The target is a 3-hydroxyacyl-CoA dehydrogenase C-terminal domain-containing protein from Paraburkholderia dipogonis.

Target sequence: MINDAFAPLDEDVAKPDNIDLAMKTGSDQPIAPLRLADLIGLDVCPAILESLHDRPSSDRYLPPASLRRYVSEGRLGRKAGRGVYEYR

Starting binder sequence: MSLLQRFKKLFRAAIRNVKRSGGDPSEVRLVVSFFRSLIREQIAVLRGGANAASAEDLAEADELQDYLDELSDPHVMRAILNADADDDDDN

Predicted starting complex, target first:
């Protein structure tokens, strides 16, 4: 899950490449979650995460701090040349 | 805005972004697969709460199921792959 990949970034405990490798290897998903977030757009991801909270539950998961910070810095993903990763 | 309309808006934005970044068909397919998983999970939430789901929740889950089925159709996938990034018609 994309949200779970941002937690290690918030804690500054792993590099993005290592997070993506670990999550791809450790799950059935063929998707590197931080690369996928950059494809979708880091400005779109918060709305996606907020939409995923249980409708029966009023508790919403707030977008991770690292995600919010990337957006505030204009690091909107691959479309912007910079997201979690650098693009030319 | 309904949950269905919200997912459709977010999906459109995501597809536009991947195409604007020069995404190839495999990358577009990844984004579509991700949205299918999101919709599937939300359907399960609406249908499978610990308490009985309301008629409203079940109707919303049925609408999301129809959208999930649409996104799973190979002809729809081909149309998505062929559409232009800033075009909301069949190109």
């Amino acid at each position: 899950m994309i949200n779970d990949a941002f937690a290690p970034l918030d804690e500054d405990v792993a590099k993005p490449d290592n997070i993506d490798l670990a999550m791809k290897t450790g799950s059935d998903q063929p998707i590197a979650p931080l690369r996928l977030a950059d494809l979708i757009g880091l400005d779109v991801c918060p709305a996606i995460l907020e939409s995923l909270h249980d409708r029966p539950s009023s508790d919403r998961y707030l977008p991770p701090a690292s995600l919010r910070r990337y957006v505030s810095e204009g690091r909107l993903g691959r479309k912007a040349g910079r997201g979690v990763y650098e693009y030319r | 805005m309904s949950l269905l309309q919200r997912f459709k808006k977010l999906f459109r934005a995501a597809i536009r972004n991947v195409k604007r970044s020069g995404g190839d068909p495999s990358e577009v397919r990844l984004v579509v697969s991700f949205f299918r998983s999101l919709i599937r999970e939300q359907i399960a939430v609406l249908r499978g709460g610990a308490n009985a789901a309301s008629a409203e929740d079940l109707a919303e889950a049925d609408e999301l199921q129809d959208y999930l089925d649409e996104l799973s159709d190979p002809h729809v996938m081909r149309a998505i792959l062929n559409a232009d990034a800033d075009d909301d018609d069949d190109n």

All structures and changes in binding described here were computed, not measured.

## Candidate 1

The first candidate changed L to H at position 4, S to Q at 37, Q to K at 42 and A to P at 53. Of the old residues, only Q42 in helix 2 reached the target, brushing its S51, L52, H53 and R55. When these mutations were introduced into the starting design, predicted binding improved, and the candidate became the current lead.

K42 packed against the target's L52 and hydrogen bonded to the backbone of L52 and R55. The binder's R6 and F7 also gained contact with the target's S51, while the other new residues made no lasting contact. Lysine suits the exposed carbonyls at the end of a target helix, making K42 the likeliest contributor, though it was not introduced alone.

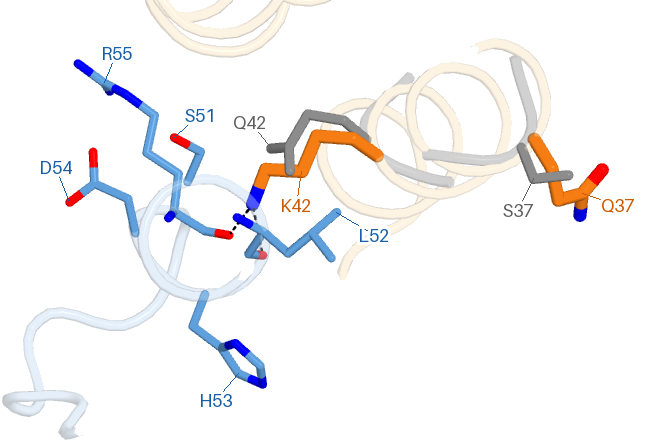
Q to K at position 42 and S to Q at 37, with target residues S51 to R55; old side chains are gray, new ones orange and the target's residues blue. Here and below, any dashes link polar atoms that lie close in one sampled model; the description keeps to bonds found in a majority of the models.

## Candidate 2

Next came L to P at position 10, S to E at 21, E to D at 27 and K to N at 42. In helix 1, L10 had rested on the target's V44, A47 and I48, and S21 had hydrogen bonded to its R78. In helix 2, E27 had a salt bridge to R78 and K42 held the target backbone. Relative to the current lead, the modelled interaction was weaker.

P10 kept only I48, E21 and D27 lost their polar links to R78, and N42 was probably too short for the backbone bonds. Proline may also have distorted helix 1, so the blame could not be assigned.

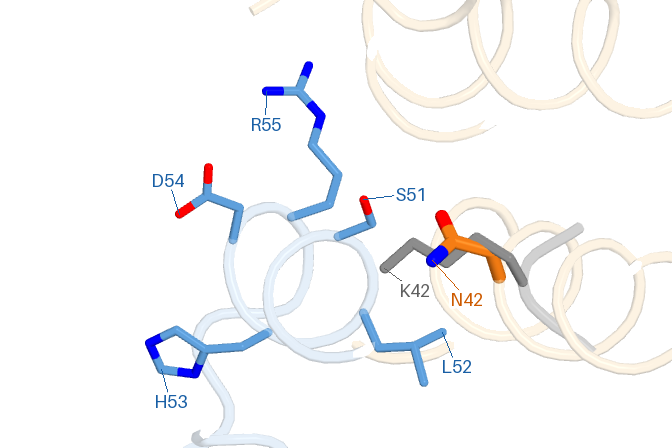
K to N at position 42, with target residues S51 to R55.

## Candidate 3

This candidate changed L to M at position 10, S to T at 21 and D to N at 57. L10 had covered the target's hydrophobic patch, S21 had bonded to its R78, and D57 in helix 3 had paired with its R55. According to the structural model, binding was essentially unaffected, and the lead stayed.

M10 still packed on A47 and I48, and T21 still bonded to R78, as might be expected of conservative replacements. N57 lost the salt bridge, which was either of little value or offset by other changes.

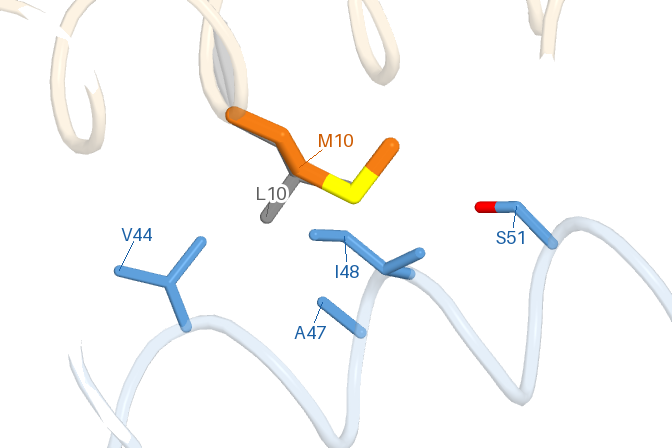
L to M at position 10, with target residues V44, A47, I48 and S51.

## Candidate 4

The mutations were V to P at position 18, G to Q at 23, E to G at 27 and K to M at 42. V18 and E27 had lain against the target's L39, with E27 also pairing with R78. G23 in the loop had grazed R78, and K42 had bonded to the target backbone. The variant was predicted to bind far worse.

It could not be placed reliably on the target, so its contacts could not be read. Proline and glycine both tend to destabilize helices, and methionine lacks lysine's hydrogen-bonding tip; any of these could have mattered.

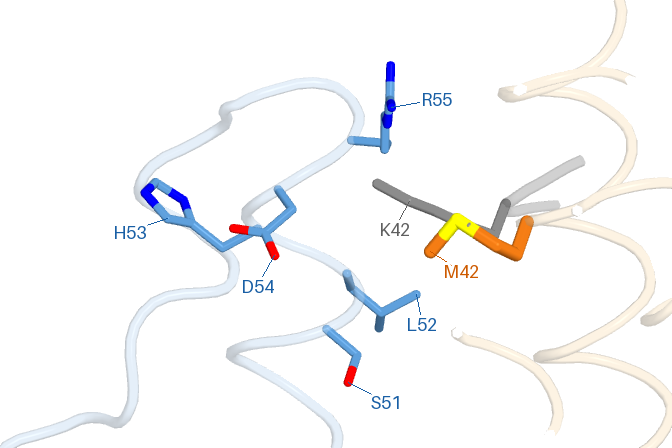
K to M at position 42, with target residues S51 to R55.

## Candidate 5

Here the only mutation was K to D at position 42, where lysine had bonded to the backbone of the target's L52 and R55. Afterwards, the binder was expected to hold the target more loosely than the current lead did.

D42 scarcely reached L52, and the binder's R6 and F7 lost contacts nearby. Aspartate is short and cannot donate hydrogen bonds to carbonyls, which probably explained the loss.

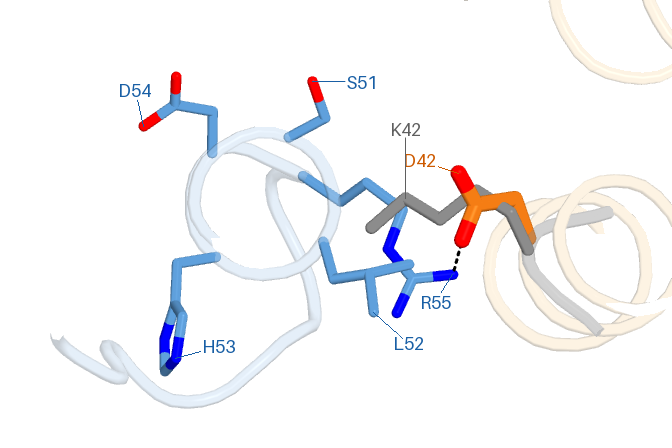
K to D at position 42, with target residues S51 to R55.

## Candidate 6

G to D at position 22 altered a loop residue that had only skimmed the target's R78. For this binder, computed association was on par with the current lead, which was retained.

D22 remained at the fringe and formed no salt bridge with R78. A complementary charge apparently offered little from so far away.

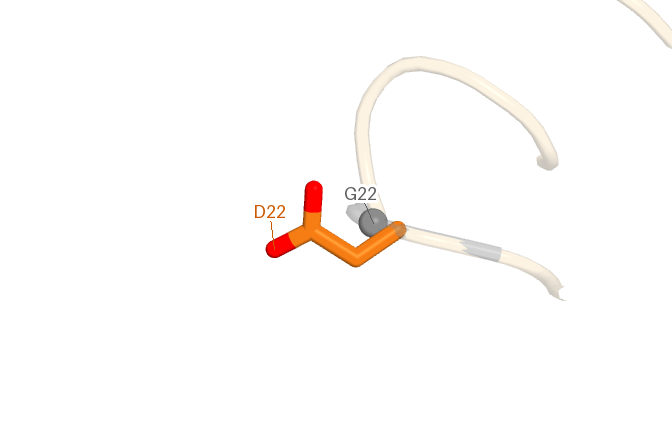
G to D at position 22, with no target residue close enough to be drawn.

## Candidate 7

This candidate combined L to P at position 3, S to E at 21 and R to K at 36. L3 had leaned on the target's R55, S21 had bonded to its R78, and R36 had no regular partner. When these were introduced into the current lead, predicted binding declined.

P3 left R55, K36 stayed out of contact, and the binder's R6 lost its hydrogen bond to the target's S51. As in candidate 2, E21 packed on R78 and K79 without a hydrogen bond or salt bridge. This suggested that fit mattered more than charge there, although proline could equally have unsettled the start of helix 1.

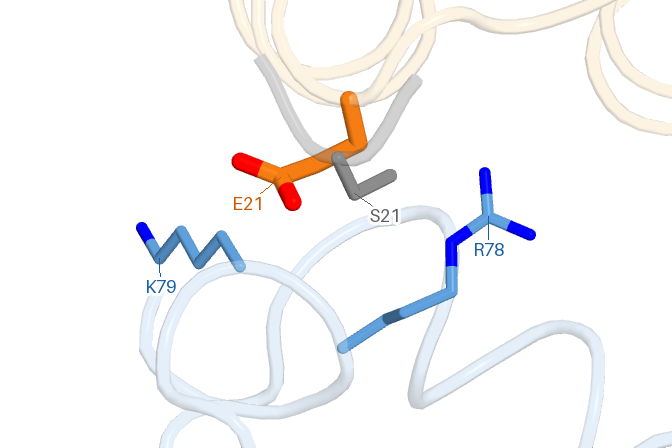
S to E at position 21, with target residues R78 and K79.

## Candidate 8

The mutations were R to P at position 6, E to Y at 27 and E to D at 56. R6 had a hydrogen bond to the target's S51 and a salt bridge to its D54, E27 paired with R78, and E56 just reached R55. Relative to the current lead, they made the predicted interaction weaker.

P6 and D56 made no lasting contact, and Y27 kept the packing on L39 without the salt bridge. Losing charge pairs at both ends of the interface, while putting proline in helix 1, plausibly accounted for the result.

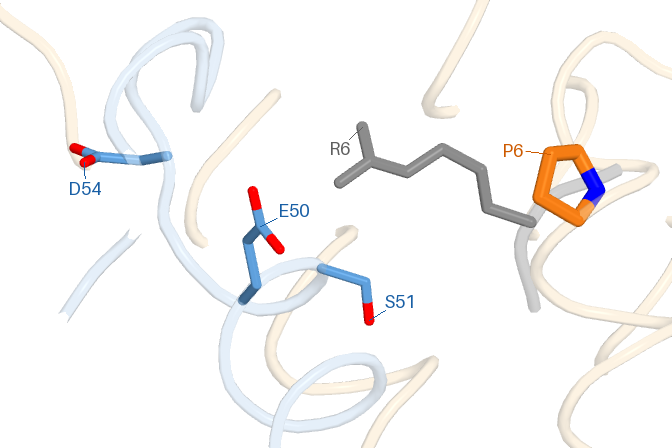
R to P at position 6, with target residues E50, S51 and D54.

## Candidate 9

G to Q at position 22 returned to the loop glycine on the outskirts of the target's R78. According to the structural model, this left binding about the same, and it was not carried forward.

Q22 hardly met R78 either. With aspartate and glutamine both tolerated, the position seemed to contribute little.

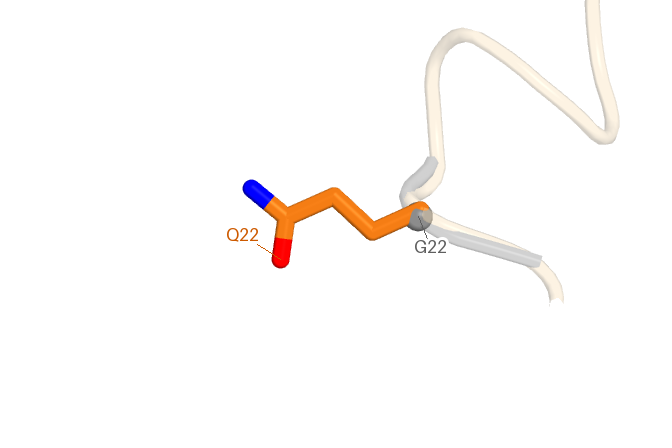
G to Q at position 22, with no target residue close enough to be drawn.

## Candidate 10

This candidate changed L to W at position 10, N to Y at 17, S to R at 21 and G to V at 23. L10 had sat on the target's hydrophobic patch, and N17 had bonded to its I40 backbone and K79. S21 had bonded to R78, which G23 grazed. The variant bound far worse in the prediction.

There were new contacts: W10 extended to S51, Y17 bonded to D43 as well as K79, and R21 to the K79 backbone. However, the bonds to the I40 backbone and R78 disappeared, as did the binder's R6 contacts with S51 and D54. The larger side chains may have wedged helix 1 out of position, and R21 brought positive charge to an already basic patch.

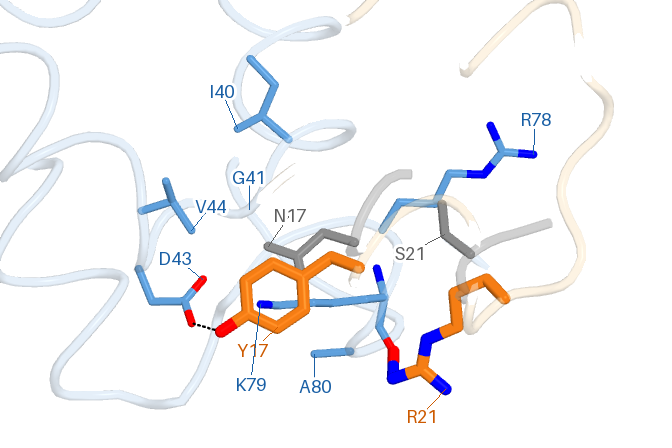
N to Y at position 17 and S to R at 21, with target residues including I40, D43, V44, R78 and K79.

## Candidate 11

K to E at position 42 reversed the charge of the residue holding the target's L52 and R55 backbone. After this mutation, the modelled binder held on more loosely than the current lead.

E42 made only glancing contact with L52, and the binder's R6 again lost contacts with the target's S51 and D54. Since the longer glutamate failed as aspartate had, reach alone was evidently insufficient; the site seemed to need a donor, preferably a positive one.

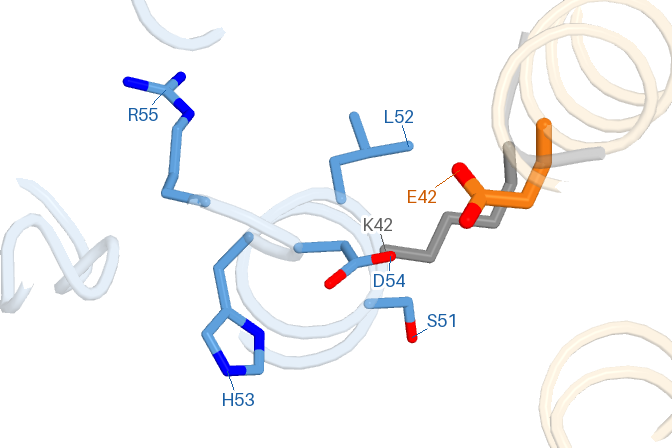
K to E at position 42, with target residues S51 to R55.

## Candidate 12

F to Q at position 34 replaced an aromatic residue in helix 2 that had packed against the target's M1, I2, L36 and I40. For this binder, predicted association was favored over the current lead, and it became the new lead.

Q34 kept only L36, while the binder's D57 gained contact with the target's P56. The contacts did not explain the improvement well. Perhaps the ring had been crowding a partly exposed site that better suited a flexible polar side chain.

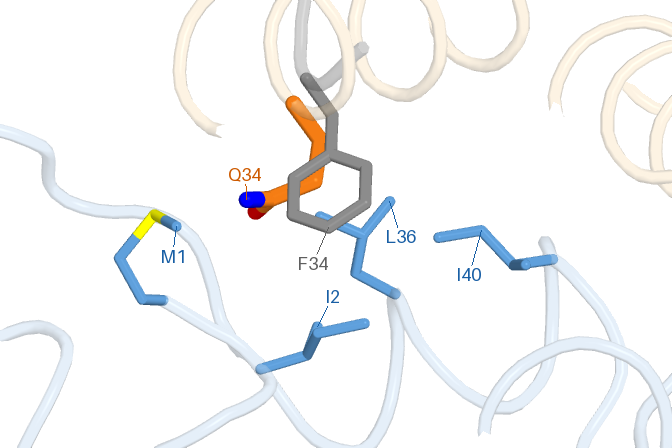
F to Q at position 34, with target residues M1, I2, L36 and I40.

## Candidate 13

The mutations were L to E at position 10, A to V at 14 and Q to I at 34. L10 had packed on the target's V44, A47 and I48, A14 on I40, and Q34 on L36. When these entered the current lead, computed binding fell sharply.

E10 bonded to S51 but left V44, and placed a charge against a hydrophobic surface, probably at a cost in desolvation. V14 and I34 kept the same partners, yet the binder's V31 lost I40, so their branched side chains may also have disturbed the fit.

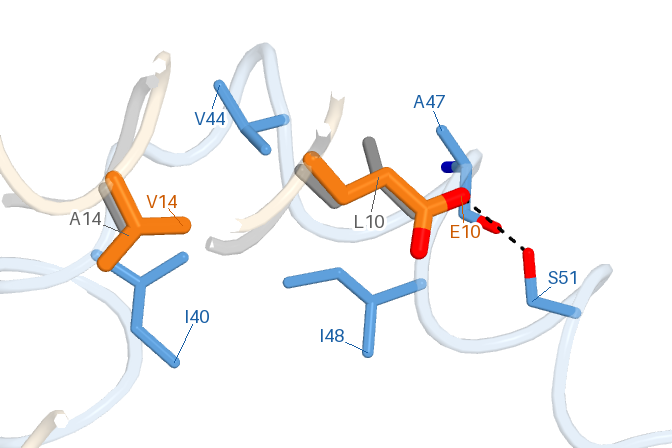
L to E at position 10 and A to V at 14, with target residues I40, V44, A47, I48 and S51.

## Candidate 14

N to R at position 51 changed a binder loop residue with no regular target partner. Relative to the current lead, the predicted interaction was neither stronger nor weaker, and the lead stood.

R51 found no partner either, presumably leaving its charge in solvent.

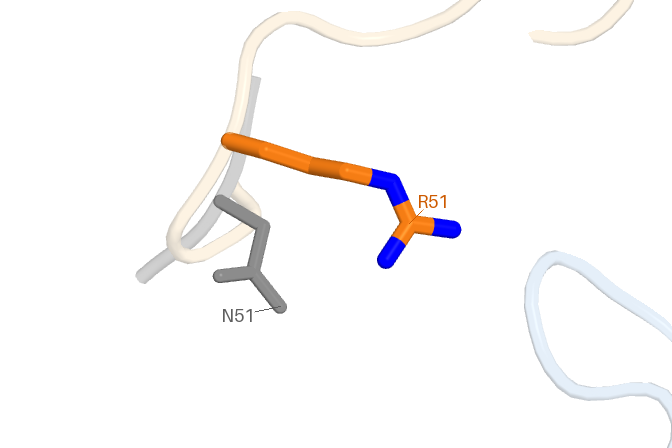
N to R at position 51, with no target residue close enough to be drawn.

## Candidate 15

A to S at position 50 altered the neighboring loop residue, also out of contact. According to the structural model, binding was effectively unchanged, so alanine stayed.

S50 did not engage the target. The binder's D57 lost its packing on the target's P56, suggesting that this contact counted for little.

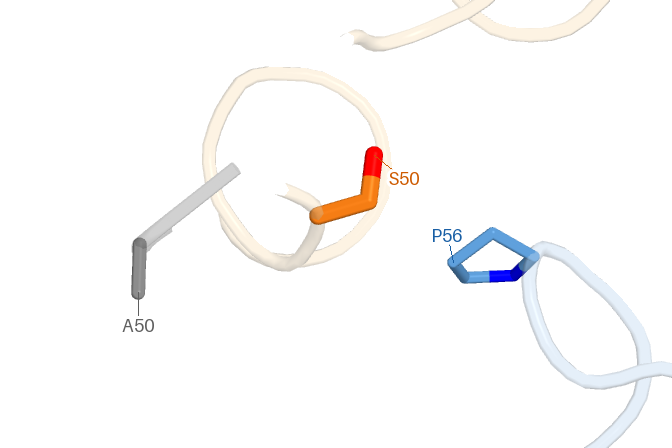
A to S at position 50, with the old binder laid onto the new pose and target residue P56 drawn.

## Candidate 16

This candidate changed N to D at position 17, S to D at 21, E to S at 27 and Q to W at 37. N17 had bonded to the target's I40 backbone and K79, S21 and E27 had engaged R78, and Q37 had come to bond with Q29. The variant was predicted to bind far worse.

The model found no trustworthy arrangement for the complex. Aspartate cannot replace asparagine as a donor to a backbone carbonyl, and serine cannot form a salt bridge, so the polar network around R78 and K79 may have failed. The bulk of W37 was another possible cause.

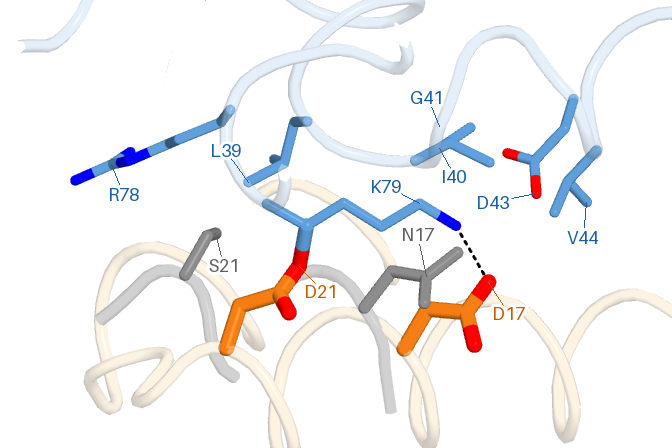
N to D at position 17 and S to D at 21, with target residues including I40, R78 and K79.

## Candidate 17

The mutations were K to R at position 8, L to A at 30 and E to D at 70. Only L30, in helix 2, had been in steady contact, with the target's I31. After these changes, the binder was expected to hold on more tightly, and it became the current lead.

A30 still met I31, while R8 and D70 stayed off the target. The binder's E27 now also packed on I31, and its Q34 on I2. The smaller residue may have let helix 2 settle closer, though the mutations were not separated.

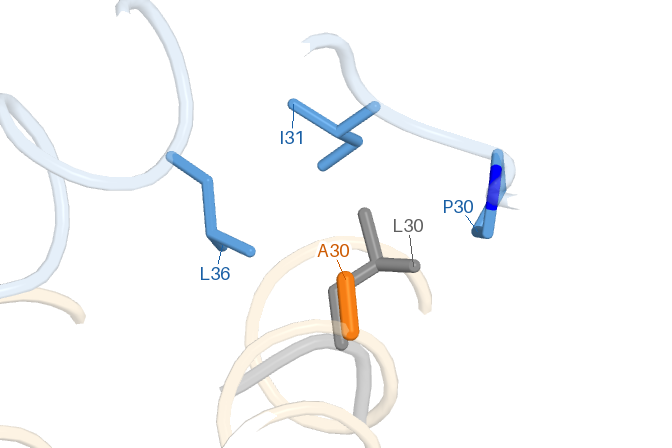
L to A at position 30, with target residues P30, I31 and L36.

## Candidate 18

A to P at position 13 changed a residue in the middle of helix 1 that had lightly touched the target's V44. For this binder, predicted association was strongly disfavored relative to the current lead.

P13 grazed I40 and V44, and the binder's V18 even gained a backbone hydrogen bond with the target's L39. The contacts therefore did not explain the drop. More likely, proline strained the helix that presents L10, A14 and N17.

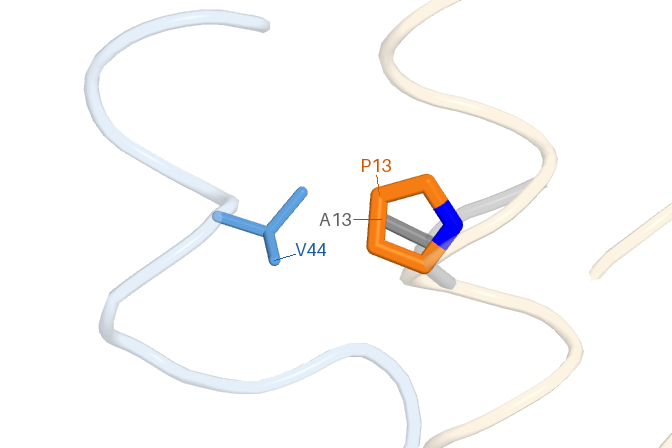
A to P at position 13, with target residue V44.

## The final design

Candidate 17 was the best overall and was predicted to bind far better than the start. It combined the mutations of candidates 1, 12 and 17.

Final sequence: MSLHQRFRKLFRAAIRNVKRSGGDPSEVRAVVSQFRQLIREKIAVLRGGANAPSAEDLAEADELQDYLDDLSDPHVMRAILNADADDDDDN

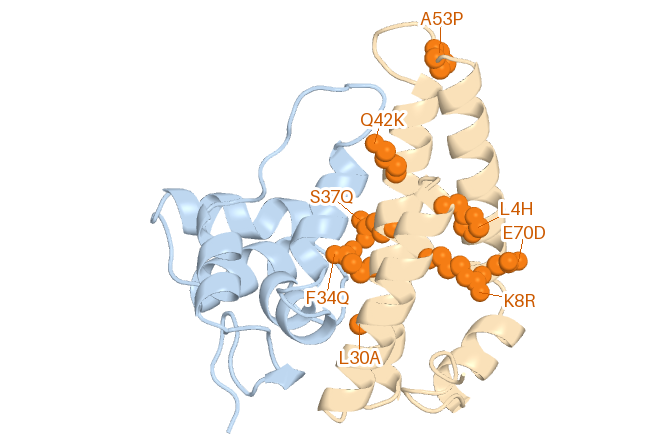
The final complex, with the target pale blue, the binder pale orange and side chains that differ from the start as orange spheres.

The predictions favored a hydrophobic center of modest side chains. The binder's L10 covered the target's V44, A47 and I48, with methionine apparently tolerated. A14 and V31 met I40, V18 met L39, F35 met I48, and F7 and L38 met L52. Near the target's N-terminus and I31, less bulk seemed preferable: glutamine outperformed phenylalanine at 34 and ultimately bonded to the I2 backbone, and alanine at 30 came with an improvement.

At one edge, the predictions favored lysine at 42 to donate hydrogen bonds to the backbone of the target's L52, D54 and R55, alongside the binder's R6 against S51 and D54. At the other, they favored N17 for the I40 backbone and K79, a small hydroxyl residue at 21, and E27 for R78, although these preferences came from combined mutations. Binder positions 22, 50 and 51 were indifferent to the changes tried.

The clearest things to avoid, by these predictions, were an acidic residue at 42 and proline within helix 1. Charge or great bulk at 10, and acidic or large residues at 17 and 21, appeared only in candidates predicted to bind worse, even when they looked complementary to the target or added contacts.